# An antibody Fv against a Clostridium TrkA-N domain-containing protein

Target sequence, possibly one domain of the protein: MYNAIIGTGIFTKLLIENFIESNKNIILISNKDDLEKFKNDTSIIKKSLDIKNSKLIRYEILSKNYSKTIIYTDNDMLTLMLAESLKDIDNIYAIFNSKSINKLVTSNCNCLFIDEIFKKYFNEEIL

Starting heavy and light variable domains: VH: EVQLVESGGGLVQPGGSLRLSCAASGFTFSDYKMHWVRQAPGKGLEWVAAIKASTGNTYYADSVKGRFTISADTSKNTAYLQMNSLRAEDTAVYYCSRSSSTGILDVWGQGTLVTVSS VL: DIQMTQSPSSLSASVGDRVTITCRASQDIFDLLAWYQQKPGKAPKLLIYSASTLQSGVPSRFSGSRSGTDFTLTISSLQPEDFATYYCQQYFEYPFTFGQGTKVEIK

Folding the sequences together gives this model.
Amino acid sequence: MYNAIIGTGIFTKLLIENFIESNKNIILISNKDDLEKFKNDTSIIKKSLDIKNSKLIRYEILSKNYSKTIIYTDNDMLTLMLAESLKDIDNIYAIFNSKSINKLVTSNCNCLFIDEIFKKYFNEEIL
Amino acid sequence: EVQLVESGGGLVQPGGSLRLSCAASGFTFSDYKMHWVRQAPGKGLEWVAAIKASTGNTYYADSVKGRFTISADTSKNTAYLQMNSLRAEDTAVYYCSRSSSTGILDVWGQGTLVTVSS
Amino acid sequence: DIQMTQSPSSLSASVGDRVTITCRASQDIFDLLAWYQQKPGKAPKLLIYSASTLQSGVPSRFSGSRSGTDFTLTISSLQPEDFATYYCQQYFEYPFTFGQGTKVEIK
Repeated sequence: MYNAIIGTGIFTKLLIENFIESNKNIILISNKDDLEKFKNDTSIIKKSLDIKNSKLIRYEILSKNYSKTIIYTDNDMLTLMLAESLKDIDNIYAIFNSKSINKLVTSNCNCLFIDEIFKKYFNEEIL
Repeated sequence: EVQLVESGGGLVQPGGSLRLSCAASGFTFSDYKMHWVRQAPGKGLEWVAAIKASTGNTYYADSVKGRFTISADTSKNTAYLQMNSLRAEDTAVYYCSRSSSTGILDVWGQGTLVTVSS
Repeated sequence: DIQMTQSPSSLSASVGDRVTITCRASQDIFDLLAWYQQKPGKAPKLLIYSASTLQSGVPSRFSGSRSGTDFTLTISSLQPEDFATYYCQQYFEYPFTFGQGTKVEIK
């Protein structure tokens, strides 16, 4: 059973490392240019899809039985568009860079906000 | 084993209201979406509404938006369709069905008849 | 919305005949198409999903195929119990939509 990561961002290598350290299978799904940055990572399956095409991504997720699907891109509007397209599907997680996007979320979601997590950790561990 | 049982159909005047129930058994209700599909006498199937039981997210056909409300009570393993402002064209047998995350309607109830007539 | 156009609207055939029903989607739905059988006074019954995958318990004389946005249900040797109305349905995106139905009559 595979977990899917849709898109890439500055923390994608860390996400991959966490999955591998937890002995989890992953597939990285993104456009060709994004995947080029991971060409030497032989520990994961890579699949080239146009992630701006939400219908194509929806088909991929509906036709494959991924355990968890994580949407994480360097563009919060793209992440939102993909999350909204998949909101009827189980085990979809969206990682946003900024909490400010939350005003645009129209449904219950498994949403994570990097800036909010950092702020919470900083308050708990430093202040 | 897996069963869906509709109830609550009947005769109602235009502008009236009716609530349908779909009692589910034999499966983990919260893992599934619940659907309503209707069929007017002598006509084809028309999808009406769905609810993702675990999140409460809802979906509607344009023909019923604003008049019908789908809901679910996971403690009773039951889906509901509240139908308001009923019209003659809402006359149909209403079927309840379930789907997994893929959207395939694999189990259907027996249907309950709703007649909207003066 | 995705329109499903089904043909023919009705047909008559003899026991043993090969029957073909077609369905066309107005947009790409990939292979996310199901076929249902409905007998008079009964709920629909799932026959095929993913365009060509046979549901458990469905006789092997039923098959489905896809060419682009054109989908076909085939009954290889029609039996008396196959008298029914058949519907295709897309489940790619909401609202889910059905074809208009094909009534199969046994001569």

The site combines a target helix bearing K55, L56, R58, Y59 and L62 with loops that include D88 and D90. At the start, the light chain covers the helix, the heavy chain meets the loops, and both reach D88. Numbering is sequential along each chain.

All structures and changes in binding described here are predictions, not measurements. Each variant is compared with the incumbent, the best design so far.

## Around the target's acidic loop

Q: What happens with Y to H at heavy position 32?

A: The prediction is about level, and the incumbent stays. Neither ring keeps steady contact with the target from this CDR-H1 position, so there is probably little to gain or lose.

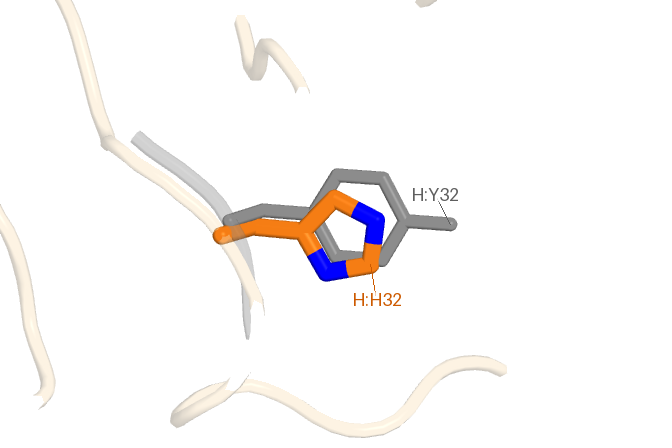
Heavy Y32H, with the old side chain gray and the new one orange; target residues, blue in these close-ups, are too distant to appear here. Only one of the repeated predictions is pictured each time, with dashes for its possible hydrogen bonds; the text goes by what most predictions agree on, which may be fewer bonds.

Q: How does Y to D at light position 94 fare?

A: Expected affinity is roughly unchanged, so the edit is dropped. The CDR-L3 tyrosine rests against target D88, whereas aspartate puts a like charge beside it. Salt bridges from heavy K33 to target D88 and from light E93 to target K55 also disappear. These changes look unfavorable and do not explain the tie.

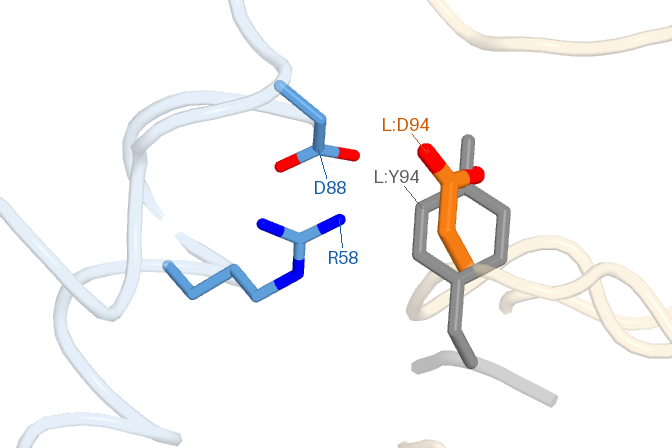
Light Y94D with target R58 and D88.

Q: And S to R at heavy position 54?

A: It is expected neither to help nor to hurt, and serine stays. This CDR-H2 serine only grazes target D90. Arginine could in principle pair with that acid, but it finds no lasting partner.

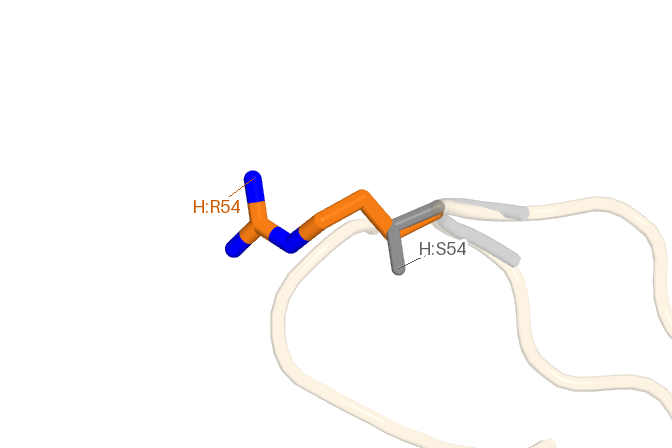
Heavy S54R, with the old binder overlaid on the new pose and no target residue near enough to show.

Q: What does Y to S at heavy position 59 do?

A: The variant comes out ahead in the prediction and becomes the incumbent. The CDR-H2 tyrosine lies against target D88, while serine has no steady contact. A lost contact does not explain a gain, though a bulky ring may have been an awkward neighbor for a carboxylate that prefers water or polar partners.

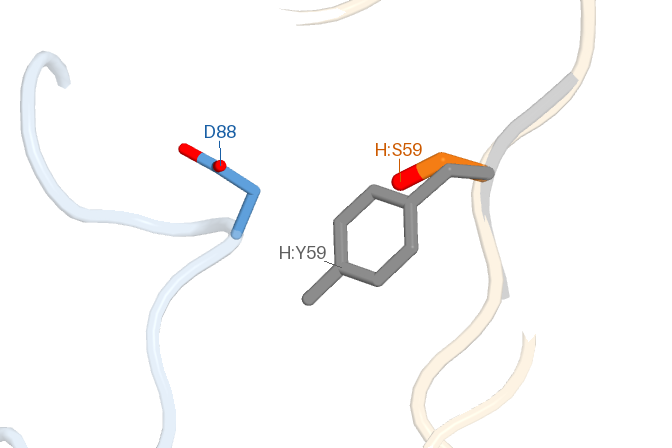
Heavy Y59S with target D88, the old binder overlaid on the new pose.

## The light chain on the target helix

Q: How does L to V at light position 32 compare?

A: The two are about even in the prediction, and leucine is retained. In CDR-L1, leucine touches target Y59 and L62, but the shorter valine reaches only Y59. Light F92 picks up contact with L62, which may compensate.

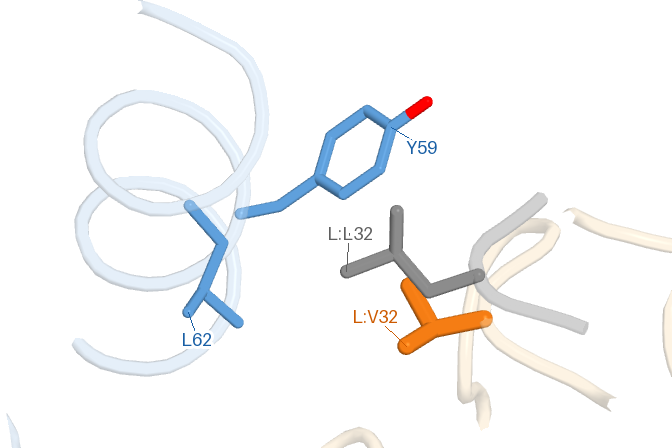
Light L32V with target Y59 and L62.

Q: What follows from F to W at light position 92?

A: Little change in affinity is expected, and the incumbent stands. Both CDR-L3 aromatics lie against target K55, R58 and Y59 and hydrogen-bond to R58 through their backbone. Tryptophan also reaches L62.

Elsewhere, heavy K33 replaces heavy K52 in a salt bridge to target D90, light Q27 loses its hydrogen bond to target K55, and light F30 leaves target L56. Gains and losses may cancel.

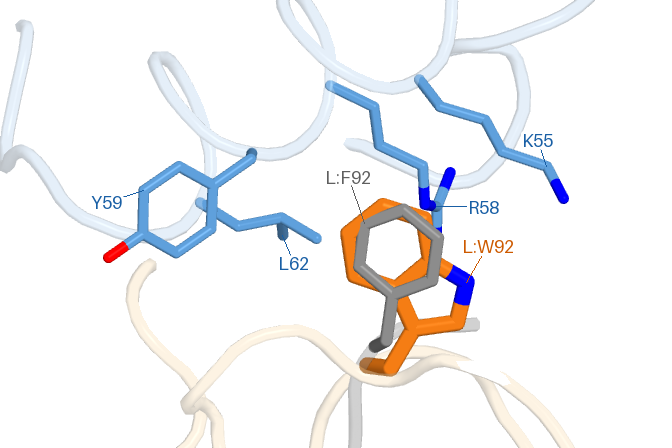
Light F92W with target K55, R58, Y59 and L62.

Q: What about F to T at light position 92?

A: This is expected to reduce affinity sharply, and it is discarded. The variant cannot be placed reliably on the target, so its contacts are unknown. Threonine probably cannot cover the target's Y59 ring and the long stems of K55 and R58 as either aromatic does.

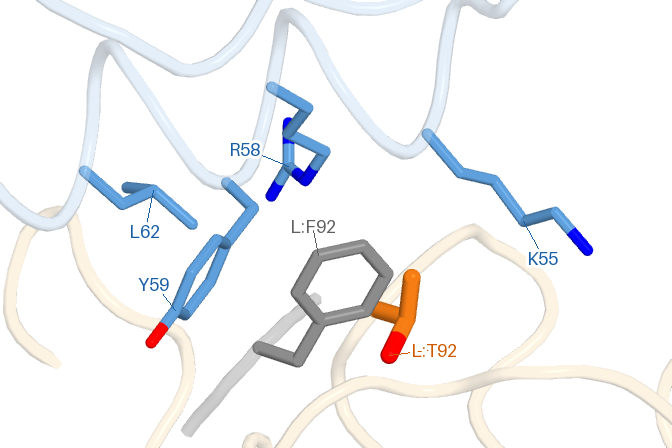
Light F92T with target K55, R58, Y59 and L62.

Q: Where does F to L at light position 30 land?

A: It falls far behind in the prediction and is set aside. The incumbent's CDR-L1 phenylalanine nestles against target K55, L56 and Y59; with leucine, the binding arrangement is uncertain. Being hydrophobic seems insufficient here, perhaps because the patch needs a broad, flat ring.

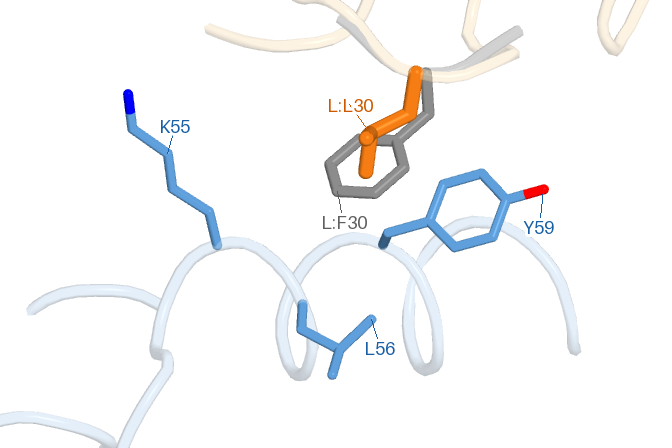
Light F30L with target K55, L56 and Y59.

Q: What is the effect of D to L at light position 31?

A: The edit is expected to hurt, so aspartate remains. This CDR-L1 residue both touches target Y59 and hydrogen-bonds to it. Leucine preserves the touch but cannot supply the bond, which likely accounts for the loss.

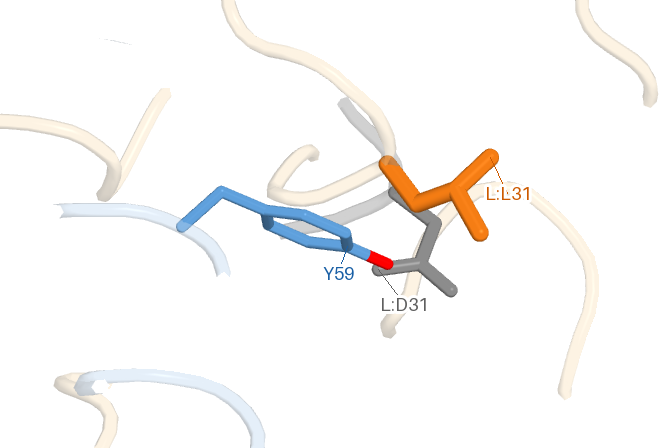
Light D31L with target Y59.

Q: And L to Y at light position 32?

A: A large drop in affinity is expected, and the incumbent is kept. Leucine fits against target Y59 and L62, while the tyrosine variant yields no trustworthy placement. Since the smaller valine is tolerated, the space may be too tight for a large ring with a hydroxyl.

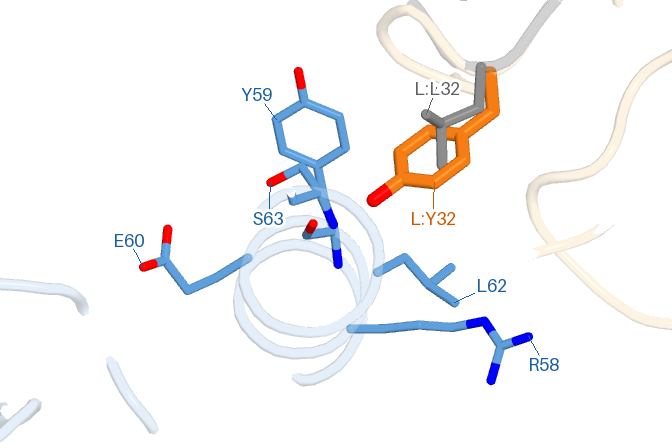
Light L32Y, overlaid on the earlier design's pose, with target R58, Y59, E60, L62 and S63.

## CDR-H2 and target D90

Q: How does K to S at heavy position 52 turn out?

A: It is expected to enhance affinity, and the variant takes over as incumbent. Lysine lies against target D90 and forms a salt bridge with it. Serine makes a hydrogen bond instead, and heavy T55 gains contact with D90. A short hydroxyl side chain may let the loop sit closer, with less flexibility to give up on binding.

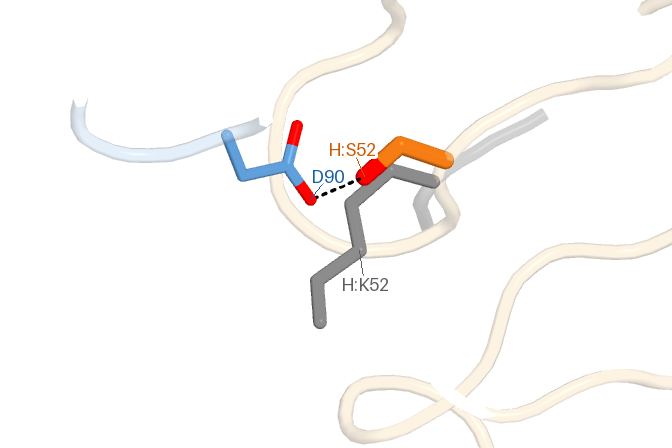
Heavy K52S with target D90.

## Light positions 92 and 30

Q: What does F to T at light position 92 do in this incumbent?

A: Again it comes out far behind in the prediction and is not kept. Phenylalanine still meets target K55, R58 and Y59, and the threonine variant again lacks a dependable pose. The serine at heavy 52 apparently cannot offset losing the ring.

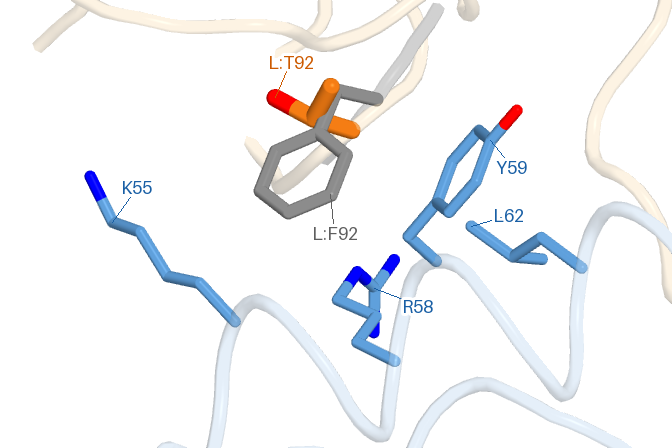
Light F92T in the heavy S52 background, with target K55, R58, Y59 and L62.

Q: What comes of F to S at light position 30?

A: It is expected to hurt greatly, so phenylalanine stays. No credible placement emerges to compare with the ring's contacts to target K55, L56 and Y59. Serine and leucine differ in polarity yet fare alike, suggesting that the ring's size and shape matter.

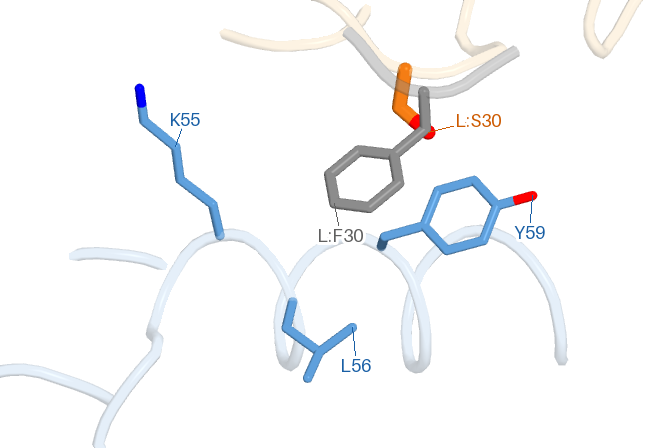
Light F30S with target K55, L56 and Y59.

## CDR-H3

Q: How does G to Q at heavy position 103 compare?

A: The edit is expected to help and is carried forward. Glycine makes no steady target contact, whereas glutamine reaches target L62. Its methylene groups plausibly cover part of that leucine, extending the contact along the helix.

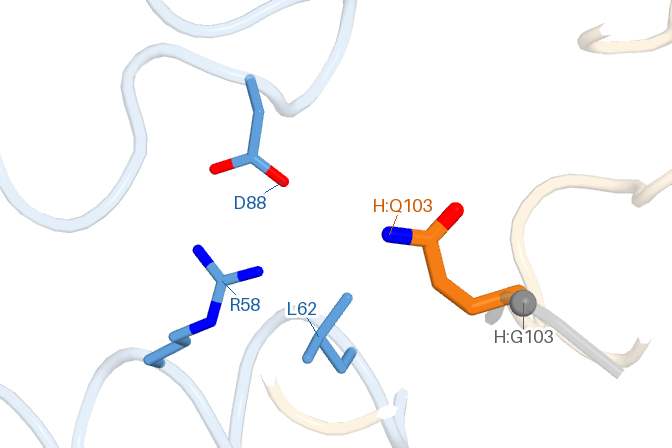
Heavy G103Q with target R58, L62 and D88.

## The whole interface

The best design combines heavy Y59S, K52S and G103Q with the original light chain. It comes out far ahead of the start in the prediction, with a confidently modelled interface.

Final sequences: VH: EVQLVESGGGLVQPGGSLRLSCAASGFTFSDYKMHWVRQAPGKGLEWVAAISASTGNTSYADSVKGRFTISADTSKNTAYLQMNSLRAEDTAVYYCSRSSSTQILDVWGQGTLVTVSS VL: DIQMTQSPSSLSASVGDRVTITCRASQDIFDLLAWYQQKPGKAPKLLIYSASTLQSGVPSRFSGSRSGTDFTLTISSLQPEDFATYYCQQYFEYPFTFGQGTKVEIK

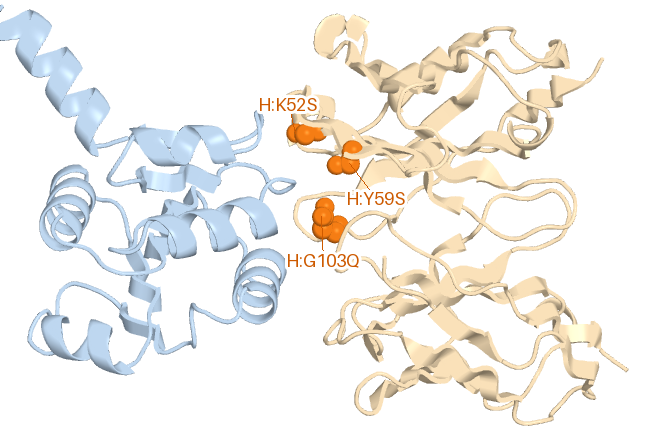
The final complex, with the target pale blue, the binder pale orange and the side chains that differ from the start as orange spheres.

On the target helix, the predictions favor phenylalanine at light 30, an aromatic (F or W) at light 92, a modest aliphatic (L or V) at light 32, and a hydrogen-bonding aspartate at light 31. All four meet target Y59. Glutamine at heavy 103 adds cover for target L62.

By the acidic loop, they favor small polar serines at heavy 52 and 59. Heavy S52 and T55 hydrogen-bond to target D90, while heavy K33 and N57 bond to the backbone of target D88 and K87, respectively, although the roles of K33, T55 and N57 are untested by edits.

The predictions argue against replacing the rings at light 30 or 92 with smaller side chains, putting tyrosine at light 32, or giving up the hydrogen bond at light 31.